# Fitting a minibinder to a Sphingomonas protein

The target is a ketopantoate reductase C-terminal domain-containing protein from Sphingomonas, possibly just one domain of it. The site is a mostly helical surface with adjoining loops, and an 80-residue minibinder meets it with two helices.

Target sequence: MTSDDTITARAEMSARIATIDWRAGPTRLGPDIDRIRALAEHHHLPGAVAAAHQLRTAVARGERGVPVHRLLALLHEAVTGEYPGSPTEQDARSSVAA

Starting binder: SPNERRSRRAKQRLLKILRNTLKRLKKAIKAKKKKIAAAGGKQSEAAAQEDQEDLDFLKMLKSLIKGDIASTKAIPLKAD

In silico complex, binder last:
């Protein structure tokens, strides 16, 4: 049964996305992004892992403002759109070699 | 049942976190709008643009959290 784990992980990831101090520098933002990535890895959300990596890379390069905001929105969509049972995500993942 | 009780508690905890986050975002939006209005053109063009980008970002986050709340409320407590 994964319902409780899914709800808890979604709550933590969604809350972190919404409350990250996006004006902070890489030293502050990196750990927050890494926590989201680790949760996504644990729950087998490869799209969210990739989105978190893209966001971390952008922050490390000093990107700010709209580009970072867009990556945060993509990360949120990946977290919410990759829950188990998504037919579109299931098809895409099934066609990819492990 | 114990599984339903655990599931209901987890769902309520998530909703509490999301609702608190939404409340904070609404306050931040109101504060940012007030700052922009109070500035009344006294800021540089770059500072005004940054404030507007901040406001747009807060509105985006608000929309995301509202969607999360709706989706969470729709999750059934029992296997379905």

All structures and outcomes here are computed predictions, with no experiment behind them. Each step makes one or two substitutions in the binder and is compared with the best design so far.

## The polar residues of helix 2

Where does Asp68Val stand against the starting design in predicted binding?

Result: Far behind. The binder's Asp68 hydrogen-bonds to target Ser14 and His76. Valine may be too nonpolar for these neighbours, though the variant cannot be placed reliably enough to tell.

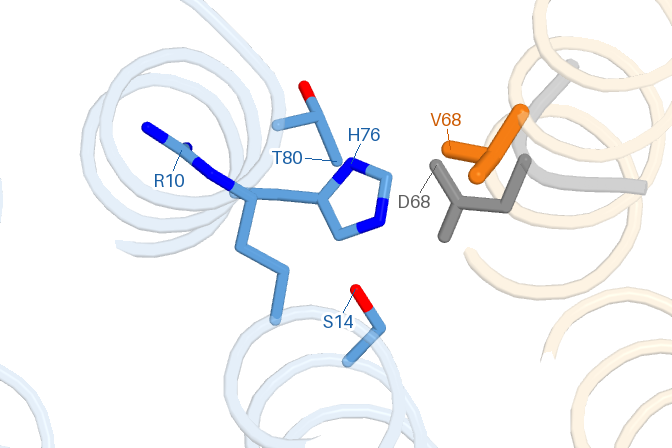
Asp68Val near target Ser14, His76 and Thr80, with the old side chain gray, the new one orange and target residues blue. In every panel, a dashed line is a polar contact in that particular model; the text goes by what most predictions agree on, which may be fewer bonds.

Does Asp54Trp help or hurt predicted binding?

Result: It hurts badly. The binder's Asp54 forms a salt bridge with target Arg23, and with tryptophan no dependable pose emerges. Lost charge, added bulk or both could be responsible.

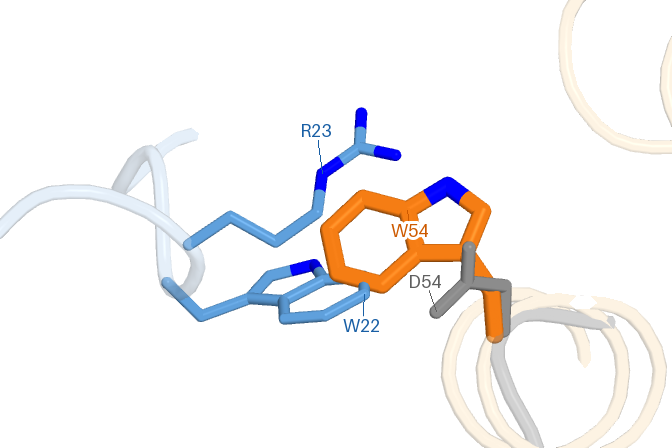
Asp54Trp, laid onto the earlier pose, beside target Trp22 and Arg23.

Is Glu53Asn predicted to bind more strongly?

Result: Yes, far more strongly, and it becomes the best design so far. Glutamate only grazes target Gly65, Val66 and His69, whereas asparagine rests against Val66. Binder Leu58 also gains contact with target Trp22, although binder Asp68 stops packing against target His76. The shorter side chain may let the helix settle more comfortably.

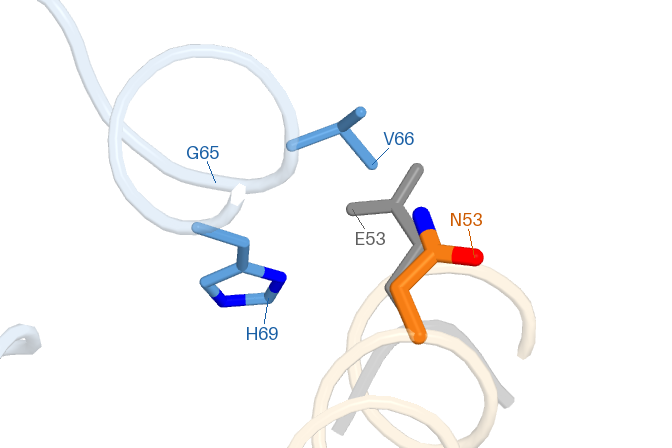
Glu53Asn beside target Gly65, Val66 and His69.

## Around the target's Trp22 and Arg23

How does Arg24Gln with Lys32Gln compare with the best design so far?

Result: Ahead in predicted binding, so both are carried forward. Binder Lys32 holds a positive charge near target Arg23, and glutamine replaces that likely repulsion with a hydrogen bond. Position 24 meanwhile loosens its contact with target Thr19. Charge relief is a plausible explanation, but neither substitution is tested alone.

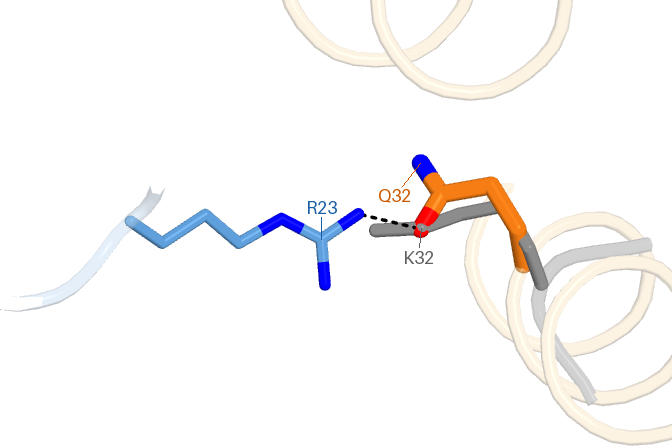
Lys32Gln beside target Arg23.

Is Asn53Asp expected to help or hurt binding?

Result: Neither, so asparagine stays. Both side chains lie against target Val66. Since a negative charge is tolerated here, glutamate's drawback is probably its length.

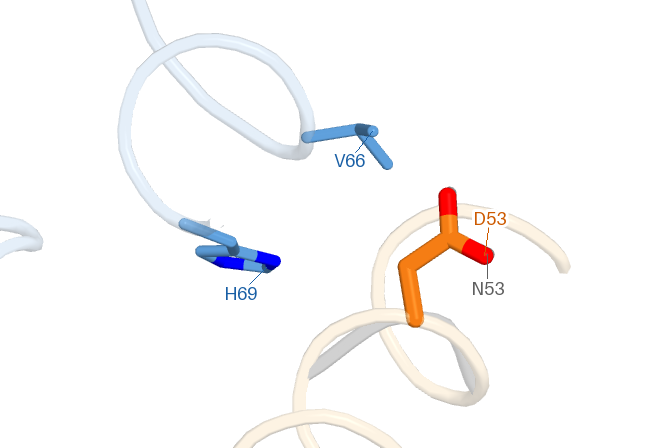
Asn53Asp near target Val66 and His69, with the old binder laid onto the new pose.

Does Asp54Leu with Asp68His make a stronger predicted binder?

Result: No, a far weaker one. By now binder Asp54 hydrogen-bonds to target Trp22 and His69 as well as pairing with Arg23, none of which leucine's side chain can do. Histidine also replaces the partner of target Ser14 and His76. The variant has no reliable pose, and the blame cannot be divided.

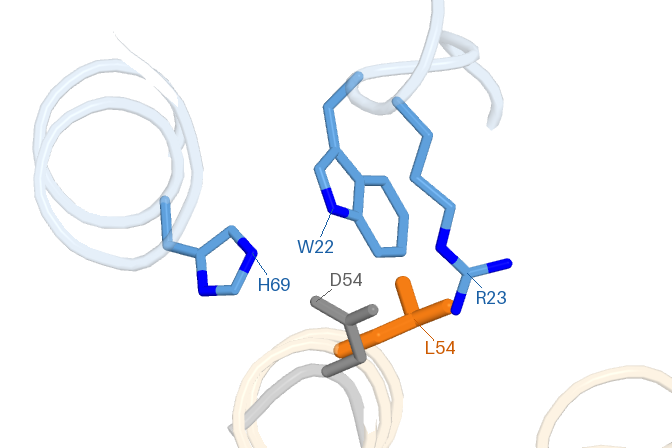
Asp54Leu, laid onto the earlier pose, among target Trp22, Arg23 and His69.

## The middle of the interface

Where does Leu25Ala stand in predicted binding?

Result: Far behind. Binder Leu25 covers target Ala18, and the variant's placement is uncertain. Facing so small a residue, the binder probably has to supply the nonpolar bulk itself, though leucine may also support the binder's fold.

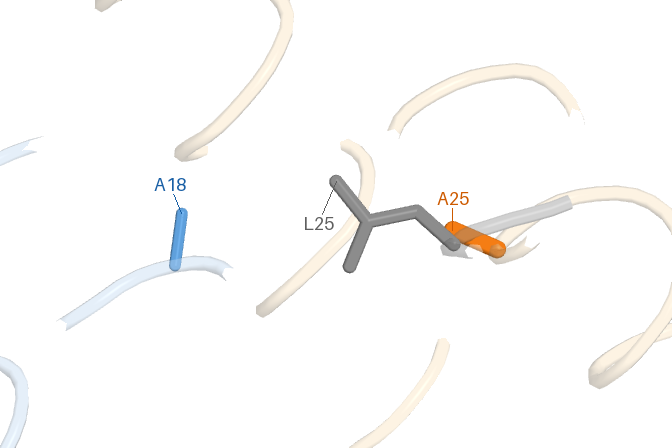
Leu25Ala opposite target Ala18.

Do Ile17Lys and Phe57Leu together help or hurt modelled binding?

Result: They hurt greatly. Binder Phe57 spans target Trp22, His69 and Leu72, but leucine misses Leu72, and binder Asp54 loses its hold on target Trp22. Position 17 only brushes the target either way. The contacts point toward the missing ring, without isolating it.

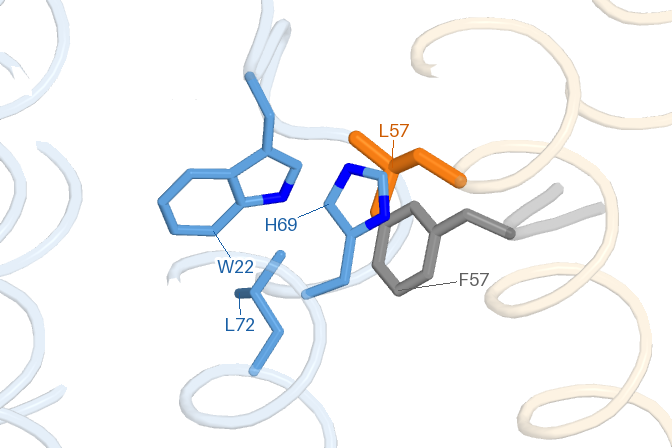
Phe57Leu among target Trp22, His69 and Leu72.

Is Asp68Tyr a stronger predicted binder than the best design so far?

Result: No, much weaker. A large ring replaces the compact partner of target Ser14 and His76, and no trustworthy pose results. Tyrosine can hydrogen-bond too, so its size may be the obstacle.

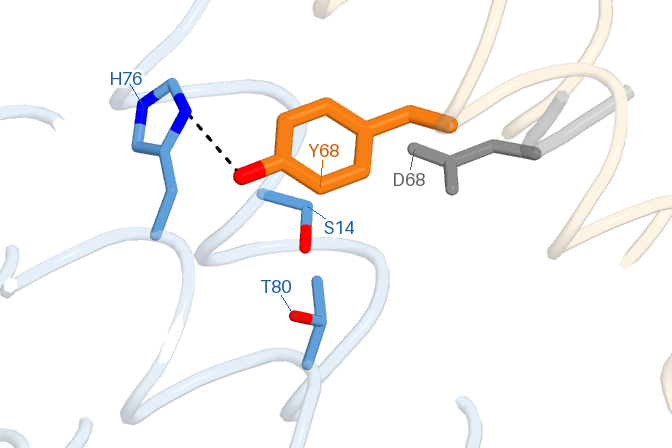
Asp68Tyr near target Ser14, His76 and Thr80.

## Along the target's first helix and across to His76

How does Leu14Ala rank in predicted binding?

Result: Ahead, and it is carried forward. Leucine touches target Ile7, Thr8 and Ala11, while alanine keeps only Ile7. However, binder Ala10 gains a backbone hydrogen bond to target Thr8, suggesting that a smaller side chain lets the helices draw closer.

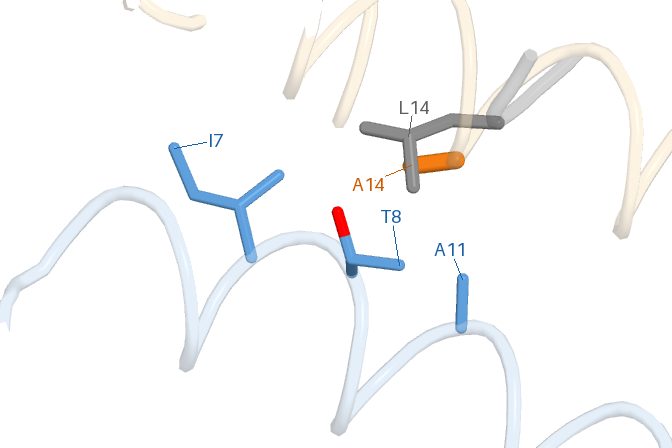
Leu14Ala facing target Ile7, Thr8 and Ala11.

Does Ser7Arg help or hurt computed binding?

Result: Neither, so serine stays. Arginine turns a faint contact with target Asp4 into a salt bridge, but binder Lys78 loses its hydrogen bond to target Ser3. The two effects may cancel.

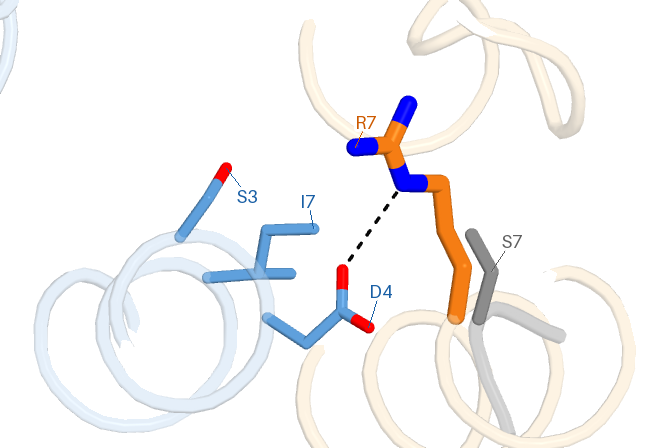
Ser7Arg near target Ser3, Asp4 and Ile7.

Is Asp68Thr expected to bind more strongly?

Result: No, about equally, and aspartate stays. Threonine gives up the hydrogen bonds to target Ser14 and His76 and leans on Thr80, while binder Ser71 loses contact with target Tyr83. Those bonds therefore seem replaceable. Since similarly shaped valine fares so poorly, being both small and polar may be what matters.

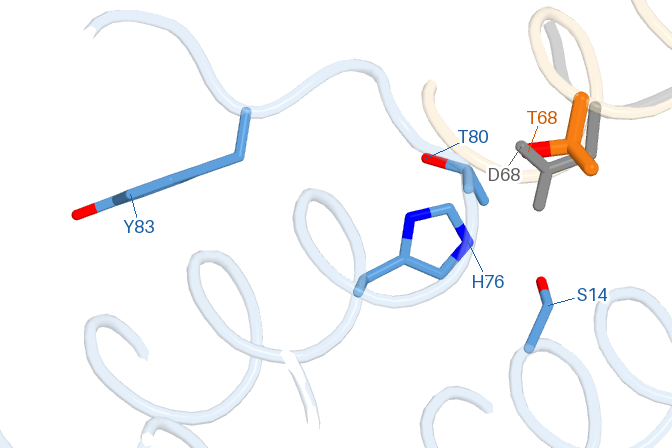
Asp68Thr among target Ser14, His76, Thr80 and Tyr83.

Where does Ile17Arg with Gln32Trp stand against the best design so far?

Result: Level in predicted binding, and neither is kept. Arginine trades contact with target Ala11 for Ala15 and a salt bridge to Glu12, but approaches the target's positive Arg16. Tryptophan lies against target Arg23 in place of a hydrogen bond. Gains and costs plausibly balance.

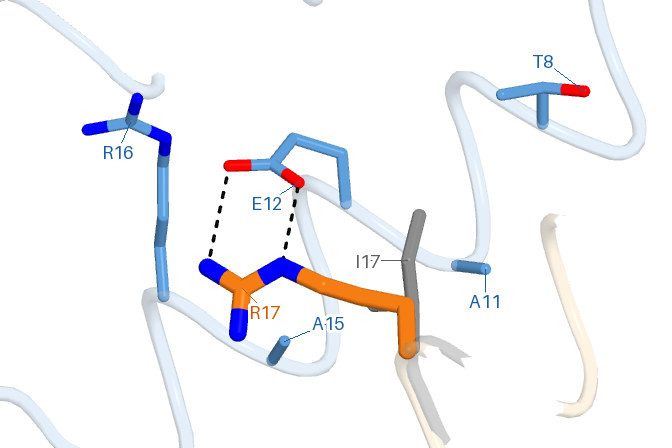
Ile17Arg near target Ala11, Glu12, Ala15 and Arg16.

Do Ala10Leu and Asp68Pro help or hurt predicted binding?

Result: Together they hurt severely. Leucine preserves alanine's contacts with target Asp4 and Thr8. Proline touches target His76 and Thr80 without aspartate's hydrogen bonds, while binder Leu64 leaves target His76 and binder Ile65 leaves target Ser14 and Ala18. Proline may distort helix 2, although leucine could share the blame.

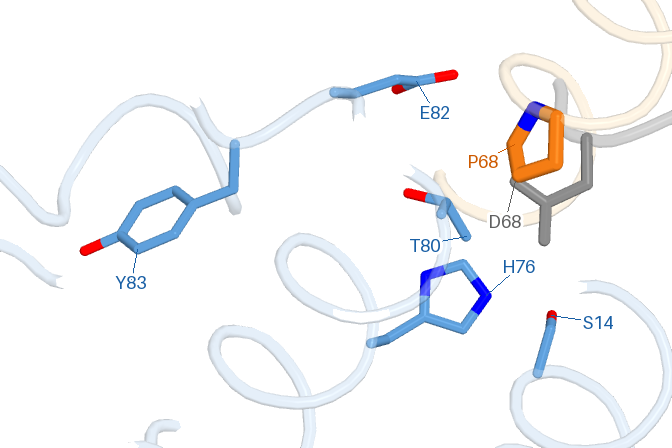
Asp68Pro near target Ser14, His76 and Thr80.

Does Ile17Met with Gln24Arg strengthen modelled binding?

Result: No, it is equivalent, and the pair is set aside. Methionine shifts position 17 from target Ala11 to Thr8 and Glu12. Arginine regains target Thr19, while binder Leu25 loses target Ala18. Restoring arginine at no clear cost hints that Lys32Gln matters more in the earlier pair.

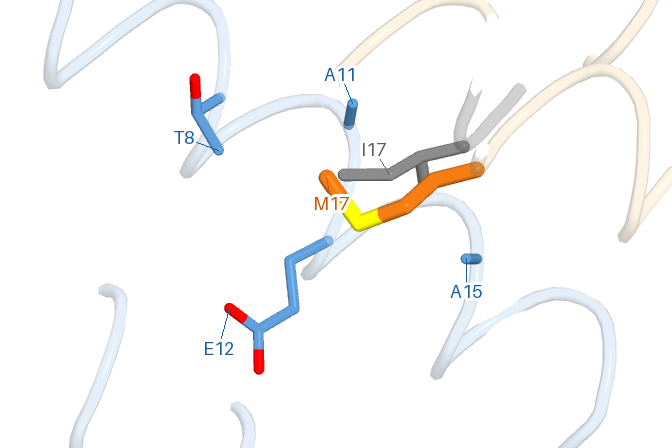
Ile17Met beside target Thr8, Ala11, Glu12 and Ala15.

## Nonpolar side chains on both binder helices

How does Ala74Val compare in predicted binding?

Result: Level, so alanine stays. Alanine just skims target Gly85, and valine finds no consistent partner, which suggests that this position contributes little to the interface.

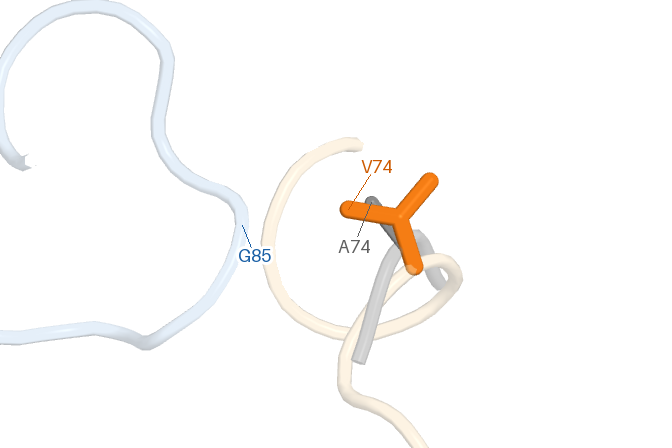
Ala74Val near target Gly85.

Is Ile65Val predicted to help or hurt binding?

Result: Neither, and isoleucine remains. One carbon shorter, valine hardly reaches target Ser14 and Ala18, where isoleucine sits snugly. That close fit appears dispensable.

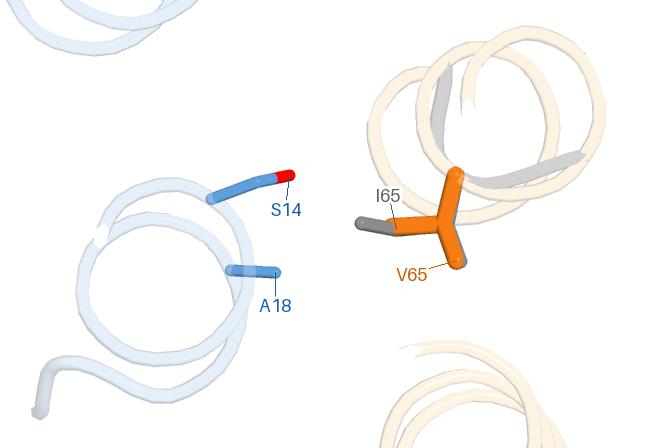
Ile65Val opposite target Ser14 and Ala18.

Is Ala10Thr with Ala14Leu a stronger predicted binder?

Result: No, weaker. Leucine recovers target Thr8 and Ala11, but position 10 loses its backbone hydrogen bond to Thr8 and most of its contact with target Asp4. This fits a preference for alanine at 14, though threonine's share is unknown.

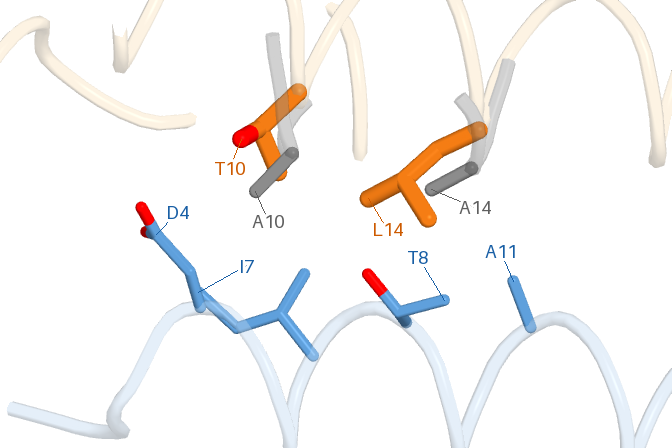
Ala14Leu and Ala10Thr along target Asp4, Ile7, Thr8 and Ala11.

Where does Leu18His with Phe57Trp stand in computed binding?

Result: Behind. Histidine still touches target Ala11, and tryptophan adds target Ala73 to phenylalanine's partners. Yet binder Ala10 loses its bond to target Thr8, and binder Ile65 slips off target Ser14. Either a polar group facing alanine or the larger ring could disturb the fit.

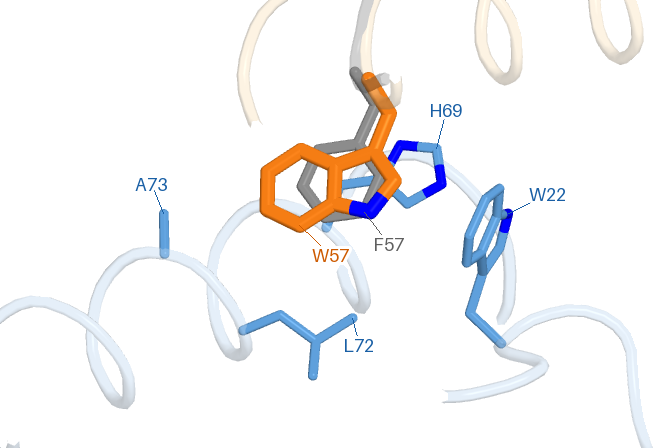
Phe57Trp among target Trp22, His69, Leu72 and Ala73.

## The whole interface

The best design overall carries Leu14Ala, Arg24Gln, Lys32Gln and Glu53Asn. It is predicted to bind far better than the start, with a confidently modelled interface.

Final binder: SPNERRSRRAKQRALKILRNTLKQLKKAIKAQKKKIAAAGGKQSEAAAQEDQNDLDFLKMLKSLIKGDIASTKAIPLKAD

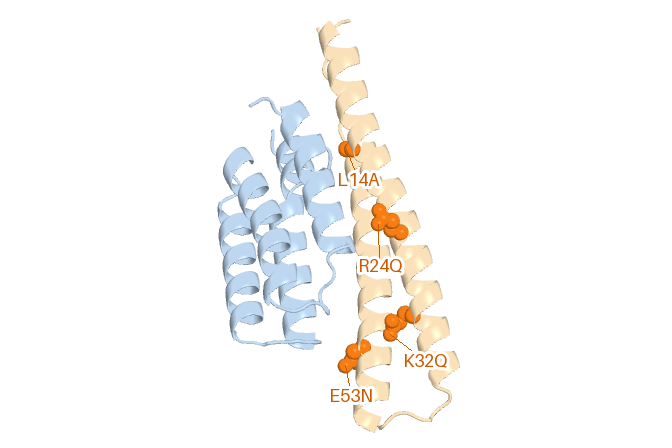
The final complex, with the target pale blue, the binder pale orange and side chains that differ from the start as orange spheres.

On binder helix 2, the predictions favor aspartate at 54 to engage target Trp22, Arg23 and His69, and a short asparagine or aspartate at 53 against target Val66. Position 68, near target Ser14 and His76, suits a small polar residue, aspartate or threonine. Phenylalanine looks safest at 57, although its alternatives appear only in paired substitutions.

On binder helix 1, they favor leucine at 25 over target Ala18, alanine at 14 beside target Ile7, and probably an uncharged residue at 32 next to target Arg23. Binder positions 7, 65 and 74 tolerate the substitutions tried.

The predictions argue against glutamate at 53, replacing the aspartate at 54, trimming 25 to alanine, and putting valine, tyrosine or probably proline at 68. Throughout, they favor a side chain sized to its spot, even when a larger one touches more of the target.